The starting design is a nanobody, a single antibody domain that binds mainly through three loops, CDR1 to CDR3. Its target is an ABM domain-containing protein from Ignavibacteria. Residues in both chains are numbered sequentially along the sequences shown.

Target sequence: MKYFITIWQYKINPERKDEFENLYGQSGEWITLFKKYKGYLKTELLKDLNNENTFLTLDYWDSKESFKYFKKNSVKEYSGIDKKGEDLTLSEKHIGEFTIKK

Starting nanobody: QVQLQESGGGLVQAGGSLRLSCAASGSLSSNTDMGWYRQAPGKQRELVAAIDSTGEVIYANSVKGRFTISRDNAANTVYLQMNSLKPEDTAVYYCNVIEYDDNDDDTEYWGQGTQVTVSS

Backbone model:
Amino acid sequence: MKYFITIWQYKINPERKDEFENLYGQSGEWITLFKKYKGYLKTELLKDLNNENTFLTLDYWDSKESFKYFKKNSVKEYSGIDKKGEDLTLSEKHIGEFTIKK
Amino acid sequence: QVQLQESGGGLVQAGGSLRLSCAASGSLSSNTDMGWYRQAPGKQRELVAAIDSTGEVIYANSVKGRFTISRDNAANTVYLQMNSLKPEDTAVYYCNVIEYDDNDDDTEYWGQGTQVTVSS
């Protein structure tokens, strides 16, 4: 399927690694928020094997339209979770928006 | 020219089951994704489930644990087993196939749709 995929890179505060993994993990507040919206599919949290404190999130949506609807309608909850994560990371970088090439 | 033919839709009571089938006629390469979308009146079309040529699957969260997608590569056929049906599952269900090309000229095929109606 031609999913809509957003990718973010995080360089985490090493003293707060467990908190980061809890917030961004499968049972964390980010995925709990995403699941409230139609078109959300899944998130993968990838650990960079060459950089111990670097992670990627891959967020899968069934369309760009579904993602845009989520962004528009989640501003308050999104900002609340974003604030909770503020001190867990040293940097956050939007890598981009992607689909599957097979 | 590939054509998709859905079957297995109908009227069912809540808690019941249906099995959708979609057969592709014509020649398809082995590098395909097959899936099911649904659309209720006045709603956005949404992905229900998808399966790639290796058997890797993904489901919409609303159907996880209730629906199972499978495919028969020899028959170019994709199936959707729909269990524990709810009135919210009422929609037209569309078969979708993506045939991938090395030059990014992927071809997308859609079925005509089959109605699924779940009564309370």

The nanobody sits where the two ends of the target chain come together. This patch is rich in lysine, with Met1, Lys2 and Tyr3 at one end, Lys101 and Lys102 at the other, and Leu41 and Lys42 on a nearby strand. The binder meets it with acids. In CDR1, Asp33 forms a salt bridge with target Lys102, and its side chain hydrogen-bonds to the backbone of Met1. Asp52 in CDR2 also pairs with Lys102, while Asp104 and Asp106 in CDR3 pair with Lys101 and Lys2. Greasier contacts fill in around them: binder Ile58 lies against Tyr3, Leu41 and Lys42, Ile98 covers Met1 and Lys2, and Tyr100 rests on Lys2 and Lys102. From the framework, Leu47 touches Leu41 and Asp62.

Structures and outcomes here are all computed: each verdict condenses how a structure prediction model sees the interface, and none comes from a lab. Each candidate is compared with the incumbent, the best design so far.

## Positions 50 and 100

Does A50L combined with Y100K weaken predicted binding? Yes, it does, and the incumbent stays. Ala50, in CDR2, touches target Met1, and Tyr100, in CDR3, lies over Lys2 and Lys102. With both substitutions in place, the model no longer settles on a reliable placement, so the new contacts are unknown. One plausible reason is that lysine gives up the aromatic ring that tyrosine lays over this patch. The larger Leu50 could matter too, and the pair can't be separated.

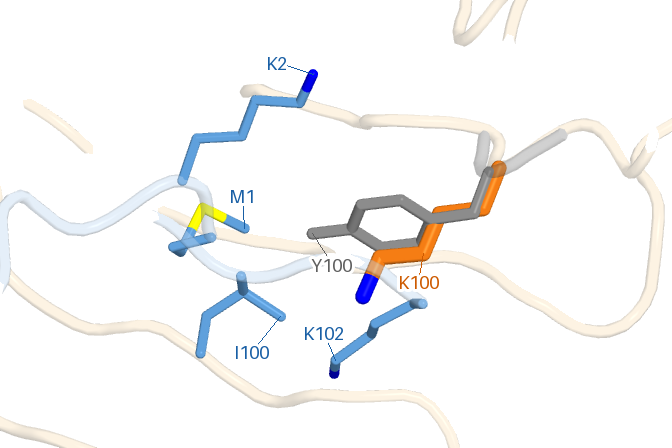
Y100K laid onto the earlier design's pose, with the old side chain in gray, the new one in orange, and target residues Met1, Lys2, Ile100 and Lys102 in blue. Here and below, any dashes link polar atoms that lie close in one sampled model; the text follows the consensus of the predictions, so the two can differ.

## Positions 52 and 100

Is the effect of D52F plus Y100D on predicted affinity positive, negative, or null? Negative, so the incumbent is unchanged. Asp52 in CDR2 forms a salt bridge with target Lys102, and Tyr100 rests on Lys2 and Lys102. The candidate has no dependable pose. Phenylalanine can't replace the charge lost at 52, which may be part of the trouble. Asp100 does bring a negative charge close to lysines, yet that isn't enough to rescue the candidate.

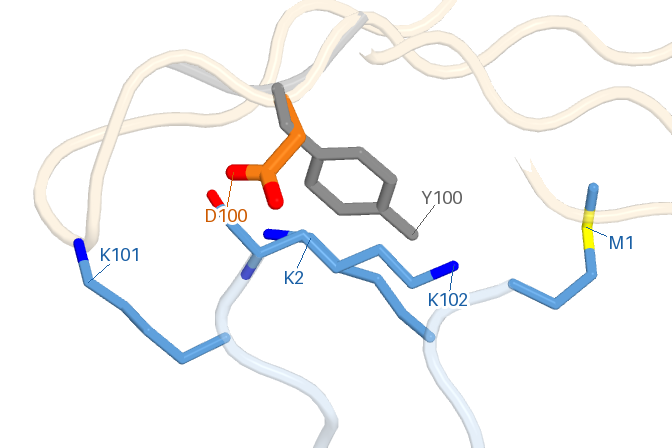
Y100D laid onto the earlier design's pose, beside target residues Met1, Lys2, Lys101 and Lys102.

## Positions 59, 100 and 103

I'd welcome your opinion on whether Y59G, Y100W and N103S together push the predicted affinity of the binder up or down. Down, and the incumbent holds. Tyr59 in CDR2 only grazes target Leu41, Asn103 in CDR3 has no lasting contact, and Tyr100 is the one firmly engaged, against Lys2 and Lys102. Tryptophan keeps an aromatic ring there, so the old contacts don't explain the loss. The model can't place the candidate with confidence, and any of the three substitutions could be responsible.

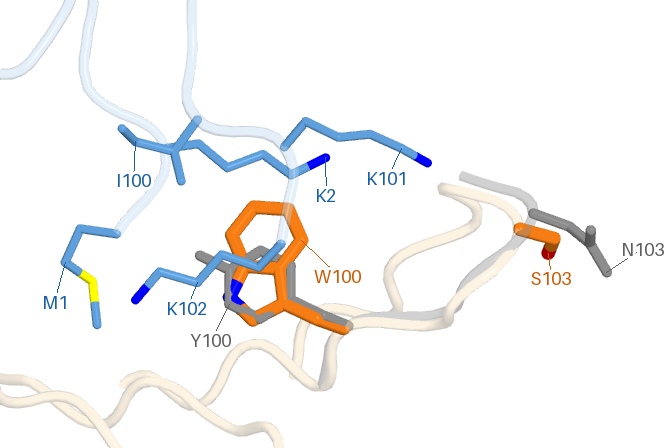
Y100W and N103S laid onto the earlier design's pose, near target residues Met1, Lys2, Ile100, Lys101 and Lys102.

## Positions 33 and 104

Does D33L with D104Y weaken predicted binding? It does, and neither substitution is kept. In the incumbent, Asp33 pairs with target Lys102 and hydrogen-bonds to the backbone of Met1, while Asp104 pairs with Lys101. Both replacements are uncharged, so the likeliest reason is the loss of two negative charges facing lysines. The interface isn't confidently modelled, which leaves the share of each substitution open.

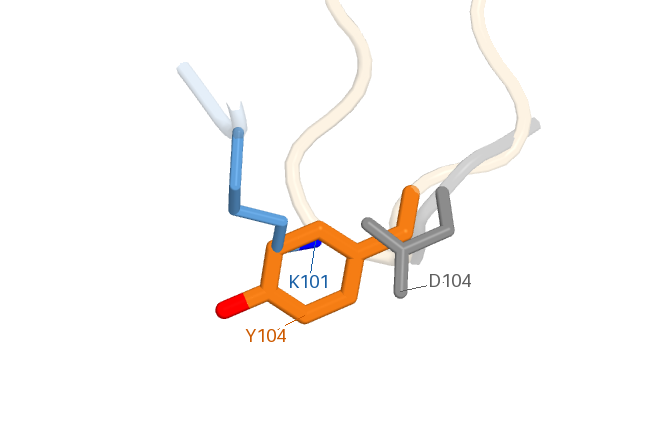
D104Y laid onto the earlier design's pose, facing target residue Lys101.

## Positions 58, 98 and 104

Is the effect of I58T, I98L and D104G on predicted affinity positive, negative, or null? Negative; the incumbent survives. Ile58 covers target Tyr3, Leu41 and Lys42, Ile98 sits on Met1 and Lys2, and Asp104 pairs with Lys101. Threonine is smaller and more polar than isoleucine, so it probably offers less to the greasy part of the patch. Glycine also removes a charge, while leucine is a milder change. No trustworthy pose emerges to show which matters most.

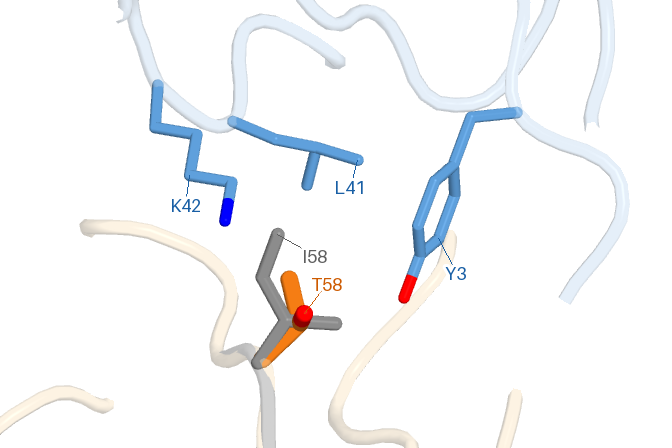
I58T laid onto the earlier design's pose, with target residues Tyr3, Leu41 and Lys42.

## Positions 31, 35 and 104

I'd welcome your opinion on whether N31Q, G35V and D104E push the predicted affinity up or down. Down, so the incumbent remains. Asn31 and Gly35, both in CDR1, make only slight contact with target Lys102 and Met1, while Asp104 has the salt bridge to Lys101. Glutamate keeps that charge, so charge loss isn't the explanation. Valine's added bulk beside Met1 is a possible culprit, but the candidate's placement is too uncertain to tell.

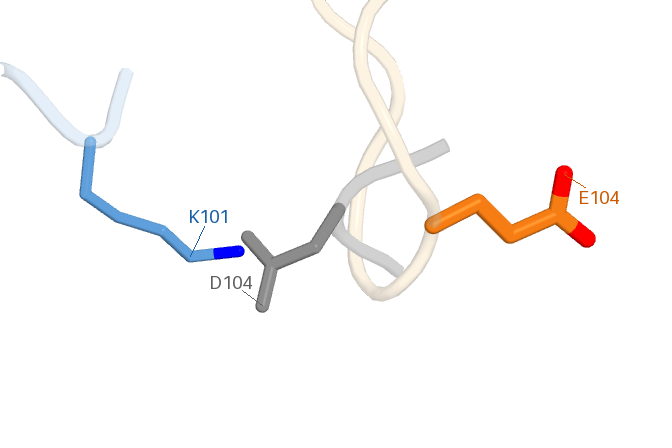
D104E laid onto the earlier design's pose, opposite target residue Lys101.

## Positions 33, 52 and 106

Does the set D33P, D52E and D106E weaken predicted binding? Yes, and the incumbent carries on. All three aspartates form salt bridges: Asp33 and Asp52 with target Lys102, Asp106 with Lys2. Two of the replacements keep the negative charge on a longer side chain. Proline does not, and it also can't replace the side-chain hydrogen bond to Met1, so it is a reasonable suspect. Without a firm pose, the longer acids can't be cleared.

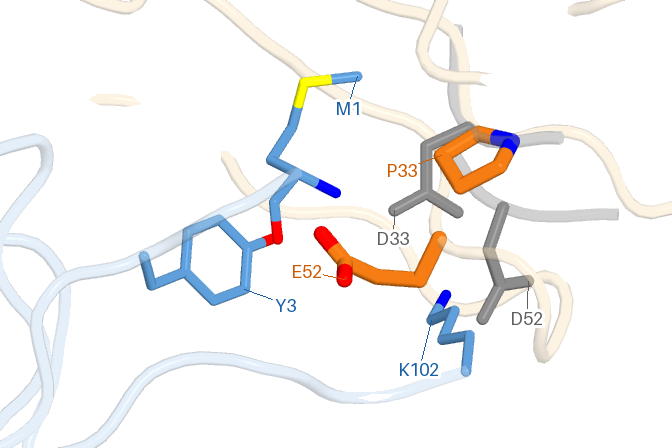
D52E and D33P laid onto the earlier design's pose, near target residues Met1, Tyr3 and Lys102.

## Positions 57 and 100

Is the effect of V57T with Y100W on predicted affinity positive, negative, or null? Positive, and by a large margin, so both substitutions are carried forward. Position 57 in CDR2 has no lasting contact before or after. Trp100 keeps the tyrosine's hold on target Lys2 and Lys102 and adds Met1 and Ile100, probably because its larger aromatic surface covers more. Elsewhere, Asn31 gains a side-chain hydrogen bond to the backbone of Lys102 and Leu47 reaches Tyr3, while Tyr37 lets go of Met1. The contacts point to tryptophan, but the two substitutions were never tested apart.

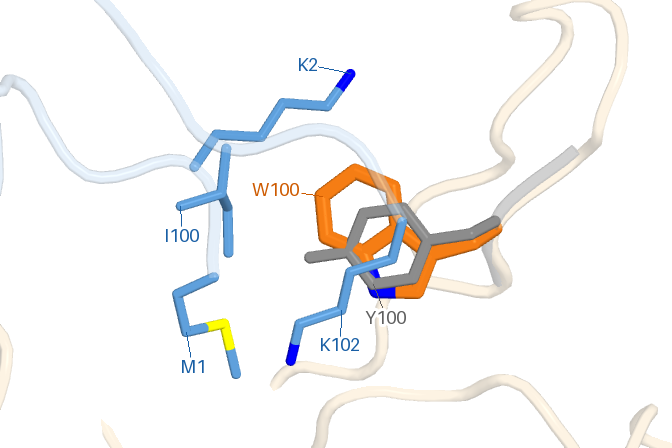
Y100W with target residues Met1, Lys2, Ile100 and Lys102.

## Positions 33, 52 and 104

I'd welcome your opinion on whether D33E, D52H and D104E push the predicted affinity up or down. Far down; the incumbent, now with Thr57 and Trp100, stays. Asp33 and Asp52 both pair with target Lys102, and Asp104 pairs with Lys101. Histidine is a poor stand-in for an acid facing a lysine, which may explain part of the drop. The two glutamates keep their charge but are longer, and the model finds no secure arrangement for the set.

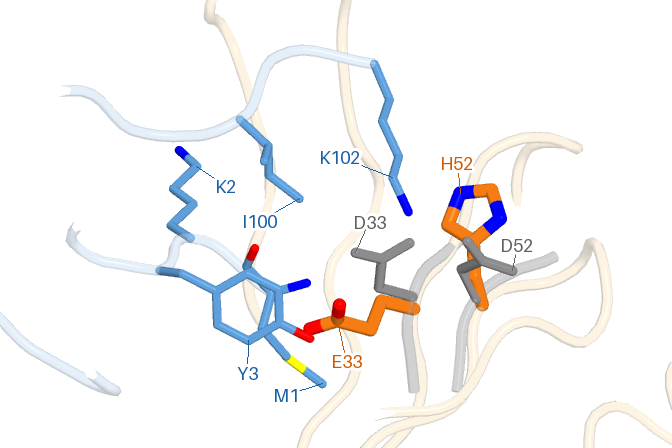
D33E and D52H laid onto the earlier design's pose, near target residues Met1, Lys2, Tyr3, Ile100 and Lys102.

## Positions 58, 96 and 103

Does I58L, together with N96S and N103S, weaken predicted binding? Yes, severely, and the incumbent is kept. Ile58 covers target Tyr3, Leu41 and Lys42, Asn96 in CDR3 touches Met1, and Asn103 has no steady partner. Leucine is as greasy as isoleucine and much the same size, so the old contacts give no clear reason for so large a fall. The pose is unreliable as well.

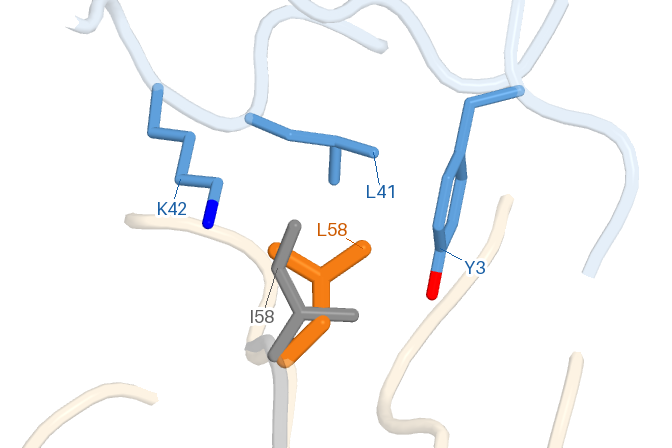
I58L laid onto the earlier design's pose, with target residues Tyr3, Leu41 and Lys42.

## Positions 54, 58 and 96

Is the effect of T54F, I58L and N96S on predicted affinity positive, negative, or null? Positive, a plain gain, and all three join the incumbent. Leu58 keeps every contact isoleucine had, with target Tyr3, Leu41 and Lys42. Ser96 only skims Met1, and position 54 in CDR2 touches nothing steadily before or after. Tyr37 returns to Met1, while Asn31 loses its hydrogen bond to Lys102. These contacts don't really explain the gain. The comparison with the previous candidate is still useful: I58L and N96S are in both, so they aren't enough to sink a design. Either N103S does harm, T54F helps, or both.

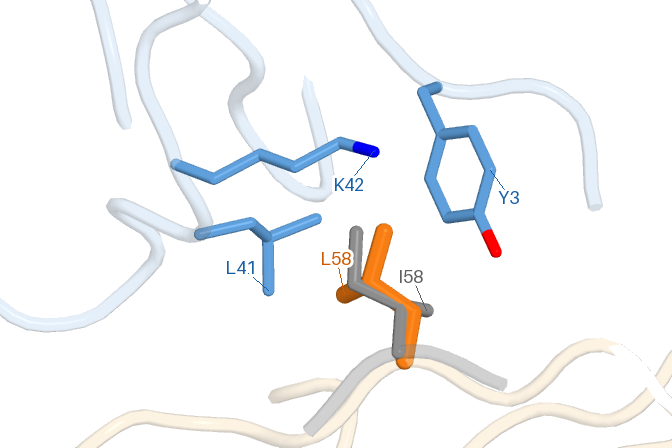
I58L with target residues Tyr3, Leu41 and Lys42.

## Positions 33, 52 and 104 again

I'd welcome your opinion on whether D33T, D52S and D104P push the predicted affinity up or down. Down, by a wide margin, so the incumbent stands. Before the change, Asp33 and Asp52 pair with target Lys102 and Asp104 pairs with Lys101. All three replacements are uncharged, and losing that much negative charge opposite lysines is the natural explanation. The model offers no credible pose, so the damage can't be divided among them.

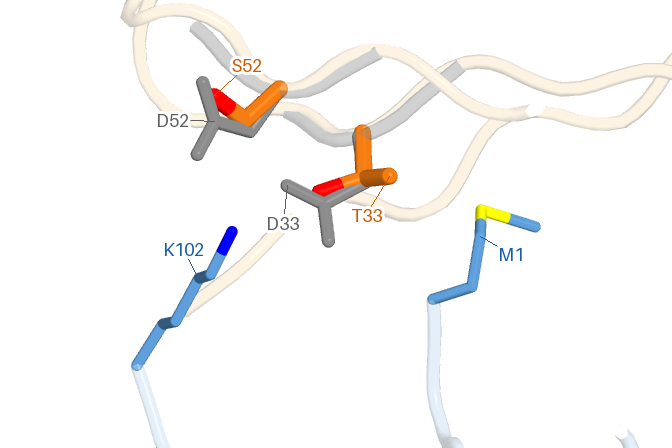
D33T and D52S laid onto the earlier design's pose, beside target residues Met1 and Lys102.

## Positions 58 and 102

Does L58Y with D102Y weaken predicted binding? Yes, by a lot, and the incumbent is untouched. Leu58 lies against target Tyr3, Leu41 and Lys42, while Asp102 in CDR3 just brushes Lys101. Tyrosine is bulkier than leucine and carries a polar group, so it may fit poorly in a spot that has held compact, greasy side chains. The D102Y substitution also removes an acid near a lysine, and the uncertain pose doesn't separate the two.

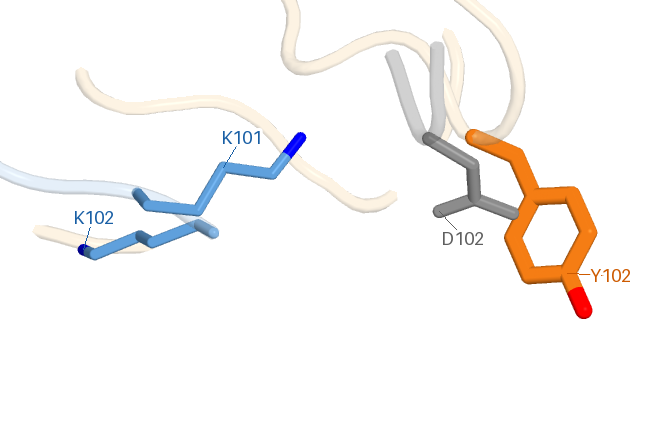
D102Y laid onto the earlier design's pose, near target residues Lys101 and Lys102.

## Positions 98, 102 and 106

Is the effect of I98L, D102N and D106N on predicted affinity positive, negative, or null? Negative, and strongly so; the incumbent remains. Ile98 covers target Met1 and Lys2, Asp102 brushes Lys101, and Asp106 forms a salt bridge with Lys2. Asparagine is close to aspartate in size but has no charge, so the lost attraction to lysine is the likely problem. I98L may contribute, and the interface can't be modelled confidently enough to say.

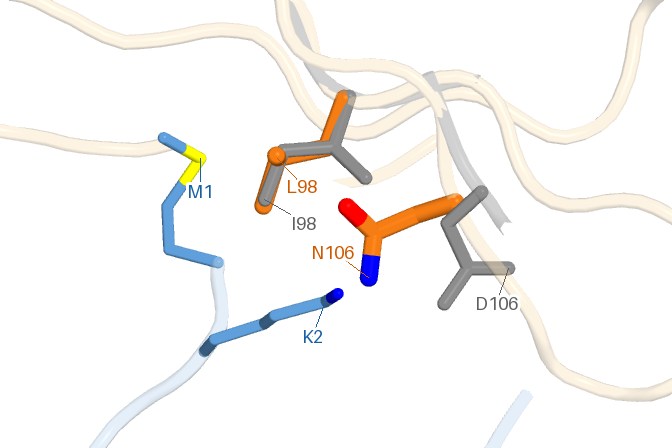
I98L and D106N laid onto the earlier design's pose, with target residues Met1 and Lys2.

## Positions 54, 58 and 100

I'd welcome your opinion on whether F54D, L58I and W100Y push the predicted affinity up or down. Far down, so the incumbent keeps all three of its residues. Trp100 spans target Met1, Lys2, Ile100 and Lys102, Leu58 covers Tyr3, Leu41 and Lys42, and Phe54 has no steady contact. Two of these substitutions restore residues from the starting design. Tyrosine's smaller aromatic surface may cost some contact, but the candidate lacks a convincing pose, and F54D could matter in ways the contacts don't show.

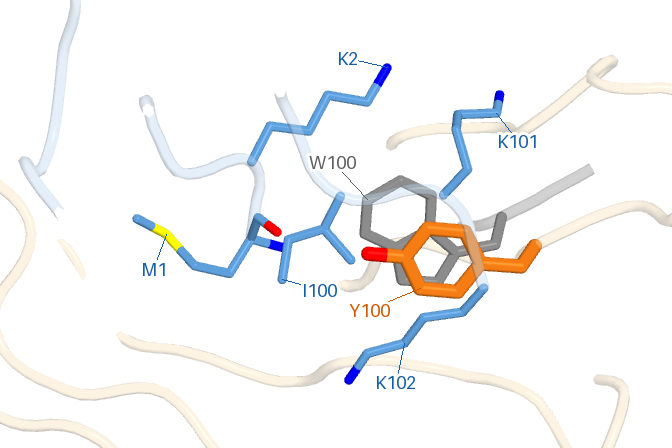
W100Y with target residues Met1, Lys2, Ile100, Lys101 and Lys102.

## Positions 59, 98 and 101

Does the combination of Y59G, I98V and D101E weaken predicted binding? No, it strengthens it plainly, and all three substitutions enter the incumbent. Gly59 still only grazes target Leu41. Val98 keeps Met1 but gives up Lys2. Glu101, in CDR3, now hydrogen-bonds to Lys101 through its backbone, where Asp101 barely made contact. Asp106 also gains a salt bridge with Lys101, and that extra pairing of opposite charges may account for some of the improvement. No single substitution can claim the credit.

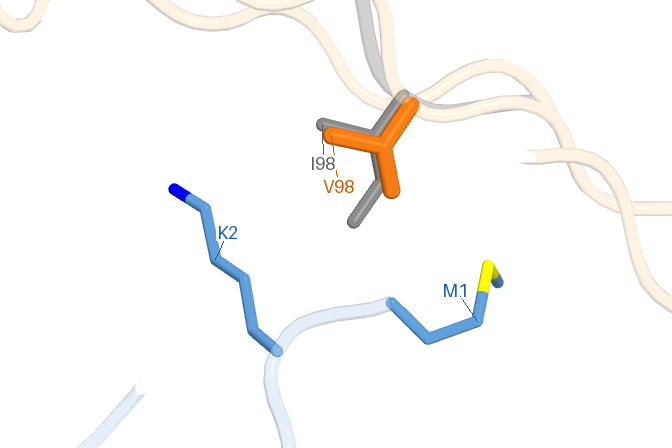
I98V with target residues Met1 and Lys2.

## Positions 33, 100 and 106

Is the effect of D33N, W100V and D106N on predicted affinity positive, negative, or null? Negative, and heavily; the incumbent stays. Asp33 pairs with target Lys102, Asp106 with both Lys2 and Lys101, and Trp100 spreads over Met1, Lys2, Ile100 and Lys102. The candidate swaps two acids for neutral residues and a broad aromatic ring system for a small side chain. Losing charge and surface together plausibly explains the fall, though no clear pose shows how much each contributes.

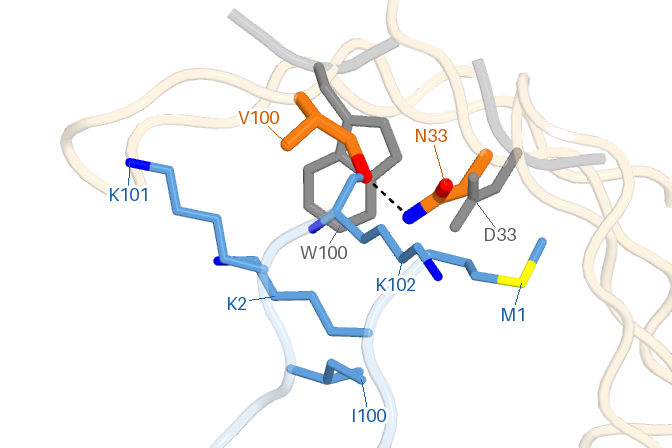
W100V and D33N with target residues Met1, Lys2, Ile100, Lys101 and Lys102.

## Positions 31, 52 and 96

I'd welcome your opinion on whether N31A, D52E and S96F push the predicted affinity up or down. Down, and far, so the incumbent is again retained. Asn31 lightly touches target Lys102, Asp52 forms a salt bridge with it, and Ser96 skims Met1. Glutamate keeps the charge at 52, so charge alone doesn't explain the result. Phenylalanine is much larger than serine and may crowd the area around Met1, but the model gives no settled pose to confirm it.

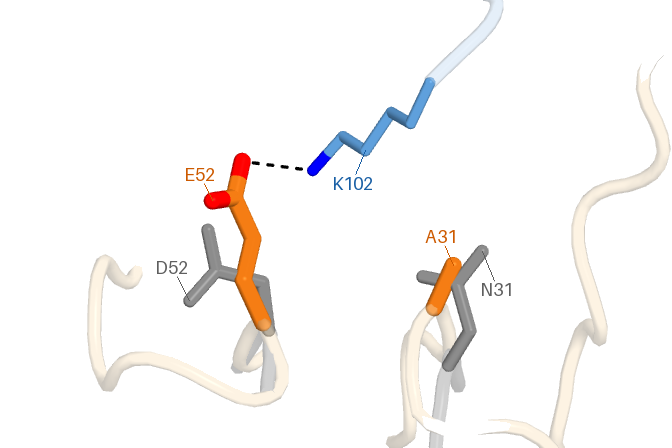
D52E and N31A with target residue Lys102.

## The final design

The overall best is the incumbent that took in Y59G, I98V and D101E. It also carries T54F, V57T, I58L, N96S and Y100W, and it is predicted to bind far better than the starting design, with a confidently modelled interface.

Final nanobody: QVQLQESGGGLVQAGGSLRLSCAASGSLSSNTDMGWYRQAPGKQRELVAAIDSFGETLGANSVKGRFTISRDNAANTVYLQMNSLKPEDTAVYYCSVVEWEDNDDDTEYWGQGTQVTVSS

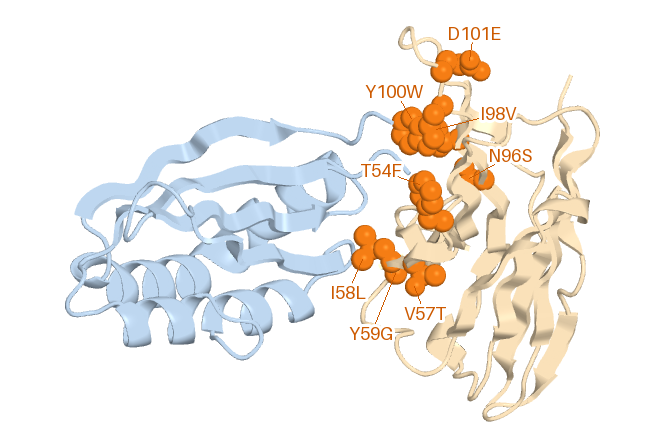
The whole final complex, with the target in pale blue, the binder in pale orange, and the side chains that differ from the start as orange spheres.

## What this target wants from a binder

The predictions favor a binder that brings acids to the lysines and greasy or aromatic surface to the gaps between them. Asp33 and Asp52 pair with target Lys102, and Asp106 pairs with Lys2 and Lys101. Every candidate that changes one of these fails, even some that swap in glutamate, so aspartate looks like the safe choice. Each of those candidates carries other substitutions too, so no position is proven essential. Changes at Asp104 also fail every time, but it has no listed contact in the final interface, so its role is less clear.

Position 100 favors a broad aromatic side chain. Tryptophan reaches more of the target than tyrosine, and the candidates with lysine, aspartate or valine there all do worse. Even so, tryptophan fails in one combination, so it doesn't guarantee success. Position 58 suits a compact, greasy residue such as leucine or isoleucine, while the candidates with threonine and tyrosine fall behind. At 98, valine and isoleucine both appear in successful designs, while leucine fails twice in mixed company.

Around these, the framework helps: Leu47 covers target Tyr3, Leu41 and Asp62, and in the final model Glu46 forms a salt bridge with Lys38.

What to avoid, as far as the predictions go, is neutralizing the acids that face lysines, shrinking the aromatic surface at 100, or adding bulk near Met1, though that last point is only a suspicion. N103S also deserves caution. It appears in two failed candidates whose other substitutions were all later accepted in other combinations, yet Asn103 has no steady contact that would explain why.